Engineer: The target is a cyclase/dehydrase from Nitrososphaerota: MNNFTLKRHSVLSQEQIFAISTDVKNFHLIMPDYFKSLDIIKQNNNEKIVYEKISFLGIPMKIKTRHVIKHPNIHEVHIFSGPTKGTRFIESYVKSGNGTIVTIDVHLNFNGILKLFSFLKSFVAKKMSQTMDDFIISAEKFHLSGTIQS

The starting minibinder is: DEVREAFLRYARSGDEDDFDEFKRKFREEYERQKDEDDWDDDEEWLDSIFKLFKLIAAQLRRQ

Analyst: Every structure and every effect on binding described here comes from computation, not from experiment.

Engineer: Label the binder mutant Arg4→Met, Phe7→Asp, Phe26→Tyr and Gln33→Thr as a predicted gain, loss or neutral for binding.

Analyst: A large loss. In the starting binder, Arg4 and Phe7 of helix 1 lie against target Phe119, Phe7 and Phe26 share target Phe117, and Gln33 hydrogen-bonds to the backbone of target Ile113. The mutant cannot be placed reliably. A charged Asp7 among aromatic rings is the likeliest cause, though no edit is isolated.

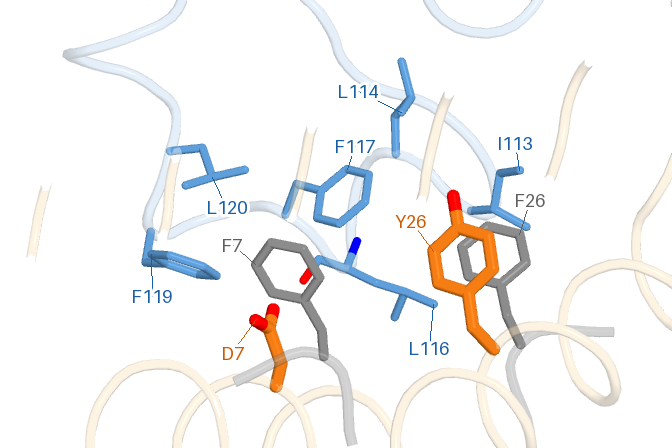
Phe26→Tyr and Phe7→Asp near target Ile113, Phe117 and Phe119, with old side chains gray, new ones orange and target residues blue. Only one of the repeated predictions is pictured each time, with dashes for its possible hydrogen bonds; the text follows the consensus of the predictions, so the two can differ.

Engineer: Would Phe26→Asp, Lys51→Val and Leu60→Ala be a gain or a loss for predicted binding?

Analyst: A large loss, with no dependable bound structure. Binder Phe26, in helix 2, covers target Ile113 and Phe117, while Lys51 meets target Ile59 and Leu60 only grazes target Leu120. Burying a carboxylate is costly, so Asp26 is the main suspect.

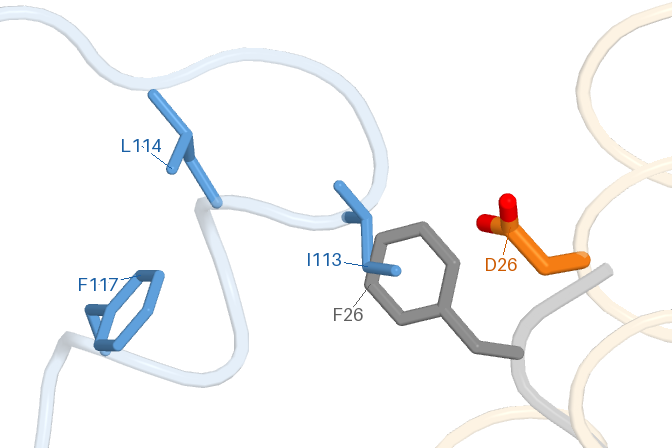
Phe26→Asp beside target Ile113, Leu114 and Phe117.

Engineer: In the model, do Tyr30→His and Lys51→Ala tighten or loosen the complex?

Analyst: They tighten it, and this mutant becomes the parent sequence. Binder His30 only brushes target Ile113, where tyrosine rested fully. In helix 3, Ala51 keeps lysine's contact with target Ile59. A methyl group may be all that this nonpolar spot needs, and alanine favors a helix, but the contacts alone don't explain the gain.

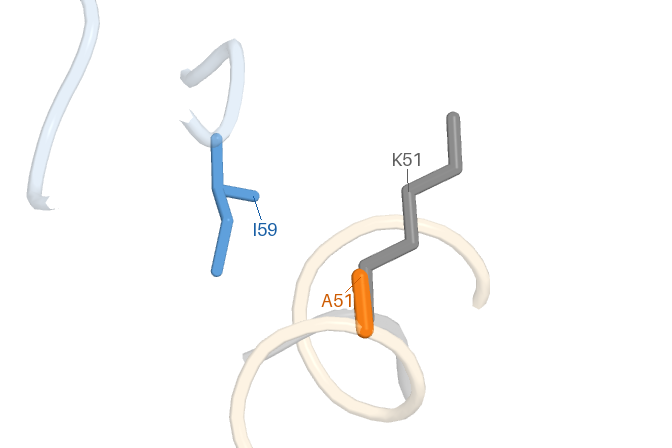
Lys51→Ala beside target Ile59.

Engineer: Is the mutant with Asp20→Gln, Trp45→His and Phe53→Leu predicted to weaken or strengthen the association?

Analyst: To strengthen it, so all three edits join the parent sequence. Binder His45 stays on target Gly82 and Pro83 but gives up target Ile63. Leu53 keeps target Phe117 without phenylalanine's reach to target Leu114 and Leu120, and position 20 makes no lasting contact. Binder His30 and Gln33 now settle against target Ile113, so the smaller side chains may let helix 2 sit closer.

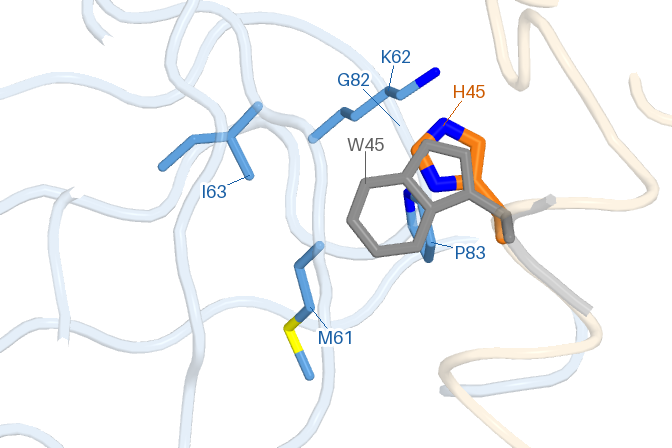
Trp45→His near target Ile63, Gly82 and Pro83.

Engineer: True or false: Trp39→Ser, Asp40→Asn, Ile49→Tyr and Ala51→Tyr would boost predicted affinity.

Analyst: False; it falls sharply. The binder's loop loses Trp39's contacts with target Gly82, Pro83 and Ile113, and Asp40's salt bridge to target Lys64. Tyr49 keeps target Pro83 and adds Ile113, and Tyr51 keeps target Ile59. Their bulk may displace helix 3, however, since binder Glu44 lets go of target Lys62 and Ser48 loses its hydrogen bond to the backbone of target Pro60.

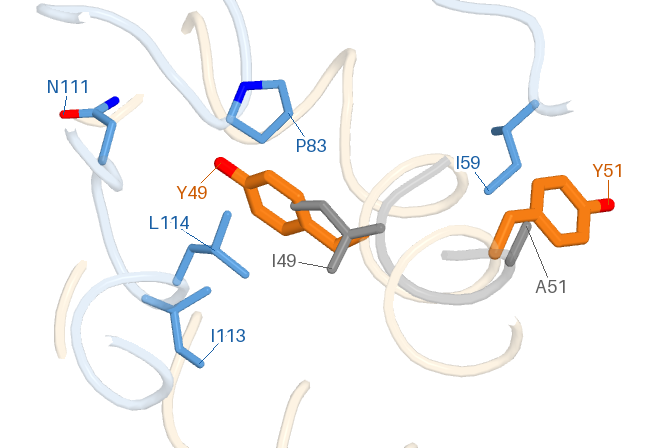
Ile49→Tyr and Ala51→Tyr near target Ile59, Pro83 and Ile113.

Engineer: Judge the mutant with Trp39→Tyr and Gln59→Val: does predicted binding drop?

Analyst: Yes, it drops. Binder Tyr39 keeps target Ile113 but trades target Gly82 and Pro83 for Gly112, while Val59 meets target Phe123 as glutamine did. Binder Asp40 loses its salt bridge, and His30 leaves target Ile113. The altered loop could be responsible, or valine's poorer fit to a helix.

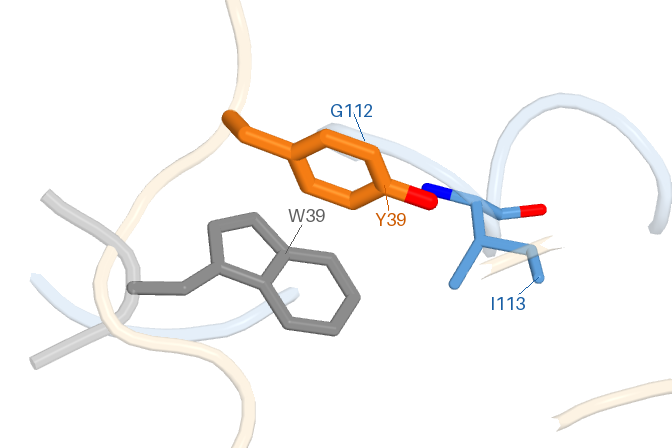
Trp39→Tyr near target Gly112 and Ile113, with the old binder laid onto the new pose.

Engineer: Label Glu29→Asp, Glu44→Asp and Ile56→Val as a predicted gain, loss or neutral.

Analyst: A loss. Each side chain loses one carbon. Binder Asp29 still touches target Ile113, and Val56 still meets target Leu120 and Phe123. Asp44 keeps the salt bridge to target Lys62 but no longer lies along it, which suggests that length matters there as well as charge.

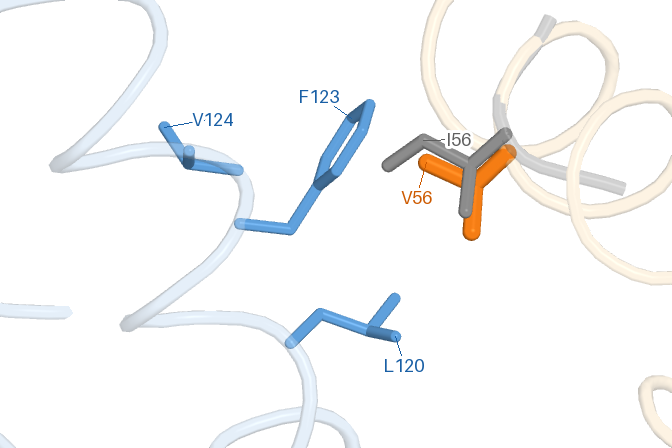
Ile56→Val near target Leu120, Phe123 and Val124.

Engineer: Would Phe22→Glu, Glu29→Asp and Asp40→Glu be a gain or a loss for modelled binding?

Analyst: A large loss. The three positions part from target Phe117, Ile113 and Lys64 respectively. The binder shifts, pulling Gln33 off target Ile113 and Trp39 off target Gly82. A charge in place of the Phe22 ring may disturb both helix 2 and the hydrophobic interface.

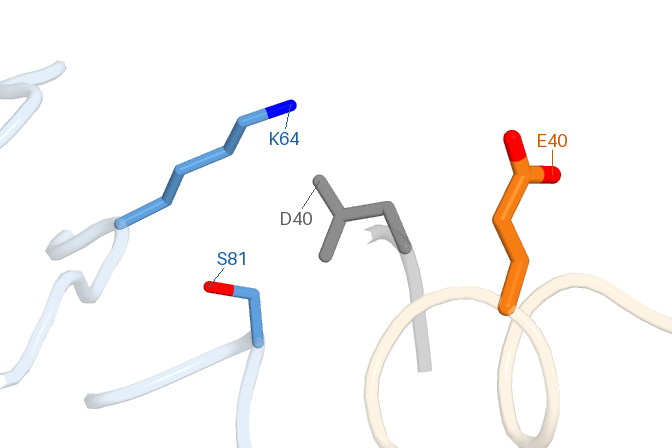
Asp40→Glu near target Lys64 and Ser81.

Engineer: Do Phe7→Leu, Glu44→Asp, Leu52→Met and Leu53→Ile tighten or loosen the modelled complex?

Analyst: They loosen it. Binder Met52 adds target Phe56 and Leu57, but Leu7 falls short of target Leu120, and Ile53 leaves target Phe117 and only skims Leu120. Asp44 again keeps just its salt bridge to target Lys62. The lost packing seems to outweigh methionine's extra reach.

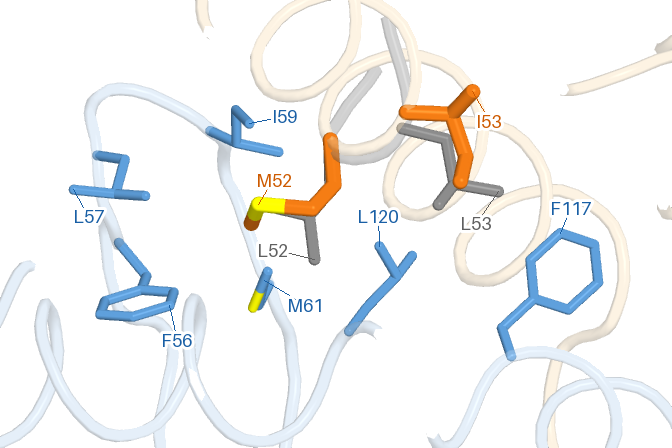
Leu52→Met and Leu53→Ile near target Phe56, Leu57, Phe117 and Leu120.

Engineer: Does the mutant with Asp1→Lys, Val3→Phe and Asp38→Leu weaken or strengthen the predicted association?

Analyst: It weakens it greatly. Binder Lys1 leaves target Leu116, which Phe3 now touches along with target Phe117. Leu38 rests on target Asn111 but cannot replace aspartate's salt bridge to target Lys85. Binder Leu53 also loses target Phe117, so both crowding by Phe3 and the missing charge pair are plausible causes.

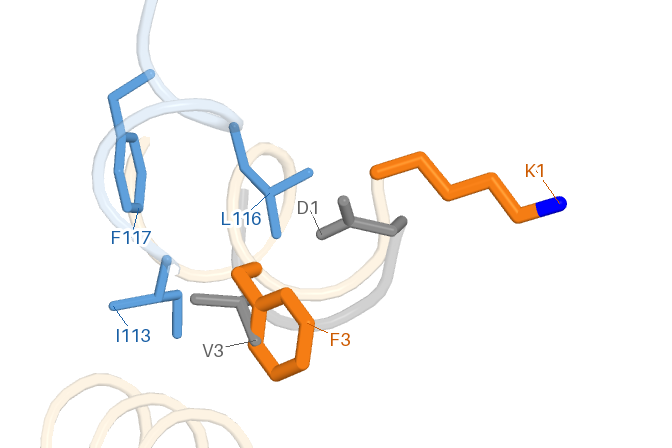
Val3→Phe and Asp1→Lys near target Leu116 and Phe117.

Engineer: True or false: Arg9→Lys, Ala11→Val, Gln33→Thr and His45→Phe would raise computed affinity.

Analyst: False; it goes down. Binder Thr33, probably too short, loses glutamine's packing and backbone hydrogen bond at target Ile113. Phe45 keeps target Pro83 but not Gly82. Binder positions 9 and 11 have no stable target contact, so any effect from them is presumably indirect.

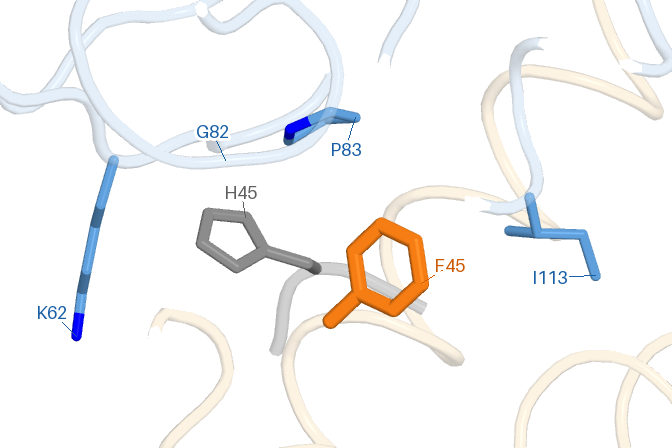
His45→Phe near target Gly82 and Pro83.

Engineer: Judge Phe26→Trp, Gln33→Ser, Trp39→Tyr and Ile56→Trp: is binding expected to drop?

Analyst: Yes, steeply. Binder Trp26 loses target Phe117, Ser33 loses target Ile113, and Tyr39 touches only target Gly112. Trp56 adds target Phe119, but the binder moves, and new contacts from its loop don't compensate. The two new tryptophans may be too bulky for the original fit.

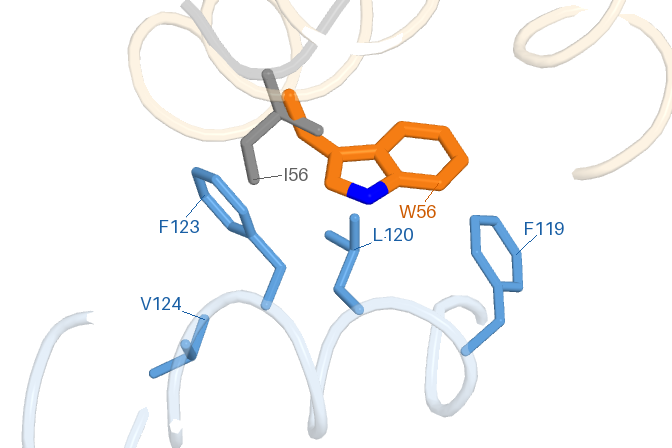
Ile56→Trp near target Phe119, Leu120 and Phe123.

Engineer: Label Asp1→Asn, Trp39→Tyr, Ile49→Ser and Leu55→Arg as a predicted gain, loss or neutral.

Analyst: A gain, and all four enter the parent sequence. Binder Arg55 keeps leucine's contact with target Leu57, hydrogen-bonds to its backbone and reaches target Ile59. Arginine's nonpolar stem and polar tip plausibly suit that spot. Asn1 stays on target Leu116, Ser49 meets target Leu114 instead of Pro83, and Tyr39 moves to target Gly112, while binder Asp40 pairs with target Lys85. Tyr39 also appears in losing mutants, so it cannot be credited on its own.

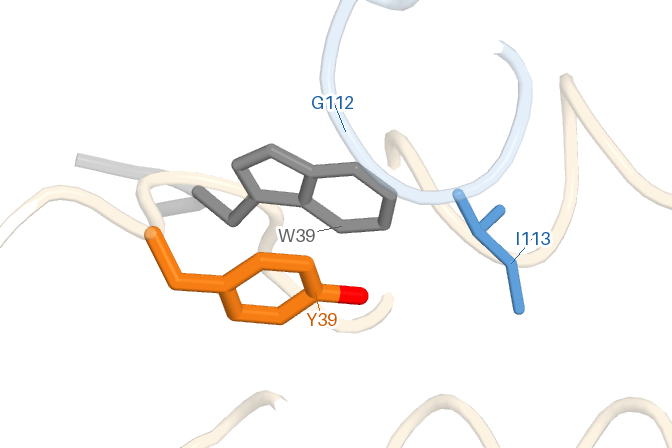
Trp39→Tyr beside target Gly112 and Ile113, with the old binder superimposed on the new pose.

Engineer: Would Arg9→Lys and Glu29→Tyr be a gain or a loss for computed binding?

Analyst: A loss. Binder Glu29 spans target Ile113 and Leu116, whereas Tyr29 holds only the latter. Position 9 stays off the target. Binder Asn1, Val3 and Phe7 lose target Leu116, Phe117 and Phe119 respectively, so despite some new contacts nearby, the ring may be unsettling helix 1.

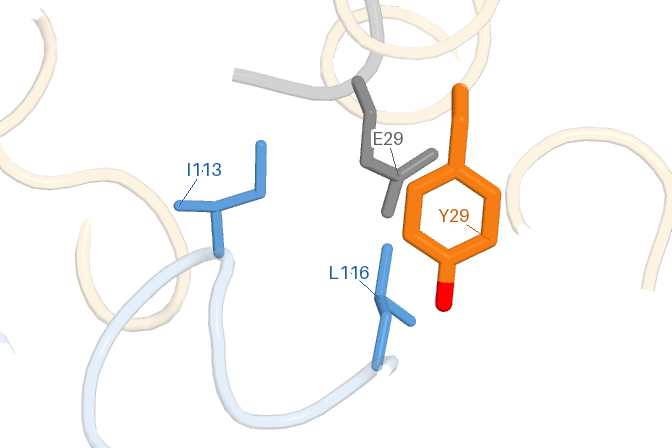
Glu29→Tyr near target Ile113 and Leu116.

Engineer: In the model, do Ser48→Asp and Arg55→Val tighten or loosen the complex?

Analyst: Neither; it is about unchanged, and the parent sequence stays. Binder Asp48 lies against target Met61 and Pro83, which serine only grazed. Val55 keeps target Leu57 and Ile59 without the backbone hydrogen bond, and binder Asp40 loses its bridge to target Lys85. Gains and losses may cancel.

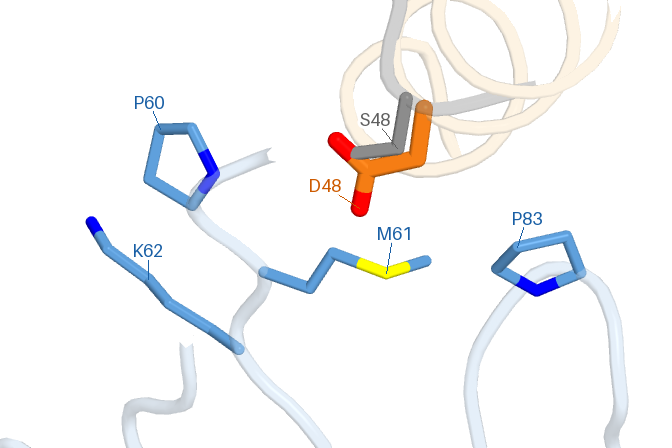
Ser48→Asp near target Pro60, Met61 and Pro83.

Engineer: Do Phe26→Leu, Glu29→Tyr and Phe50→Leu weaken or strengthen the predicted association?

Analyst: They do neither, and are not carried forward. Binder Leu26 keeps target Ile113, and position 50 has no lasting target contact. Here Tyr29 retains both target Ile113 and Leu116, perhaps because the smaller Leu26 leaves room for its ring.

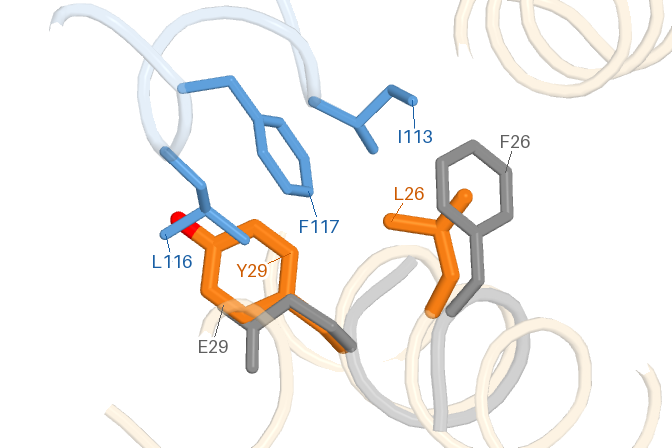
Glu29→Tyr and Phe26→Leu near target Ile113, Leu116 and Phe117.

Engineer: True or false: Glu29→Ile, His45→Ser and Gln59→Ile would boost expected affinity.

Analyst: False; it declines. Binder Ile29 loses target Ile113 and Leu116, and Ser45 scarcely reaches target Gly82 and Pro83. Binder Ile59 still meets target Phe123, but Asp40 parts from target Lys85. The shorter side chains at 29 and 45 probably leave too much surface uncovered.

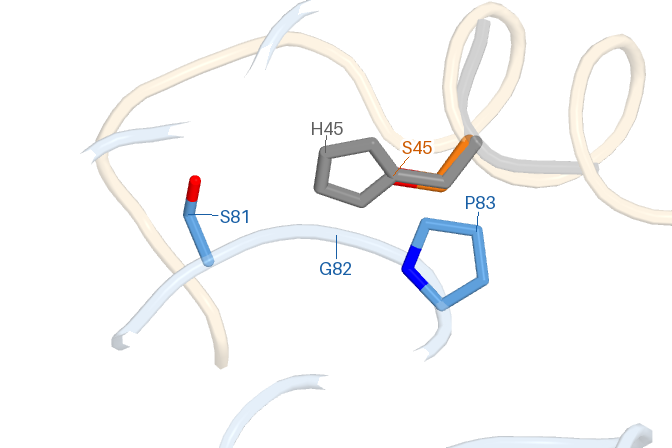
His45→Ser near target Ser81, Gly82 and Pro83.

Engineer: Judge the mutant with Asp17→Arg and Glu29→Tyr: does modelled binding drop?

Analyst: Yes, it drops. Binder position 17 makes no stable contact either way. With Phe26 present, Tyr29 again keeps target Leu116 but loses Ile113, and binder Ser49 leaves target Leu114. This fits crowding between the two rings, although an indirect effect of the charge reversal remains possible.

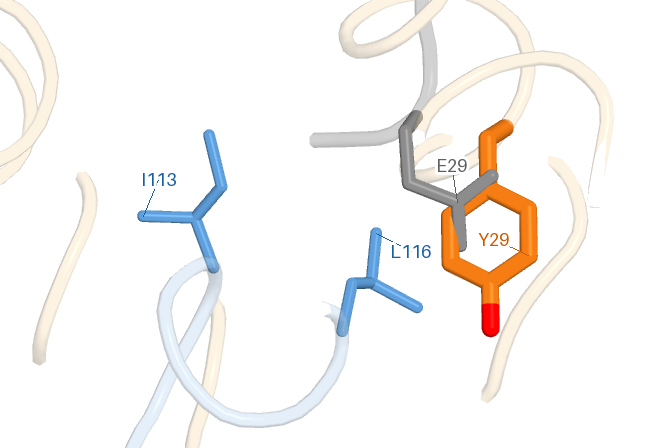
Glu29→Tyr beside target Ile113 and Leu116.

Engineer: Which design comes out best overall?

Analyst: The parent sequence carrying Asp1→Asn, Asp20→Gln, Tyr30→His, Trp39→Tyr, Trp45→His, Ile49→Ser, Lys51→Ala, Phe53→Leu and Leu55→Arg. Its interface is confidently modelled, and it is predicted to bind far better than the start: NEVREAFLRYARSGDEDDFQEFKRKFREEHERQKDEDDYDDDEEHLDSSFALLKRIAAQLRRQ

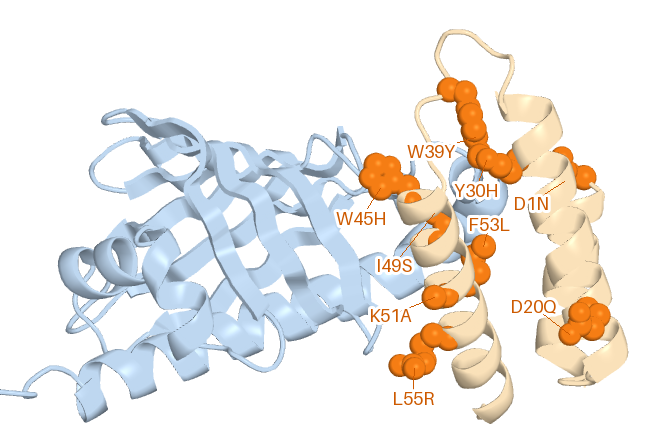
The whole final complex, with the target pale blue, the binder pale orange and side chains that differ from the start as orange spheres.

Engineer: What does this target want from a binder?

Analyst: The predictions favor well-fitted nonpolar contact along the target's helical patch from Ile113 to Phe123. Binder Val3, Phe7, Leu8, Phe26, Leu53 and Ile56 supply it, helped by the long side chains of Arg4, Glu29 and Gln59. Against target Phe56, Leu57 and Ile59, they favor a small Ala51, a nonpolar Leu52, and Arg55, which both packs and hydrogen-bonds, though valine there appears in a neutral mutant. Around the rim, they favor a full-length Glu44 for target Lys62, an acidic loop residue for target Lys85, and a compact His45 ring over target Gly82 and Pro83.

Since the edits come in groups, each preference is an inference. The predictions argue against acidic residues at binder positions 7, 22 and 26, against larger rings at 3, 26, 49, 51 and 56, against shortening Glu44, and against placing Tyr29 beside Phe26.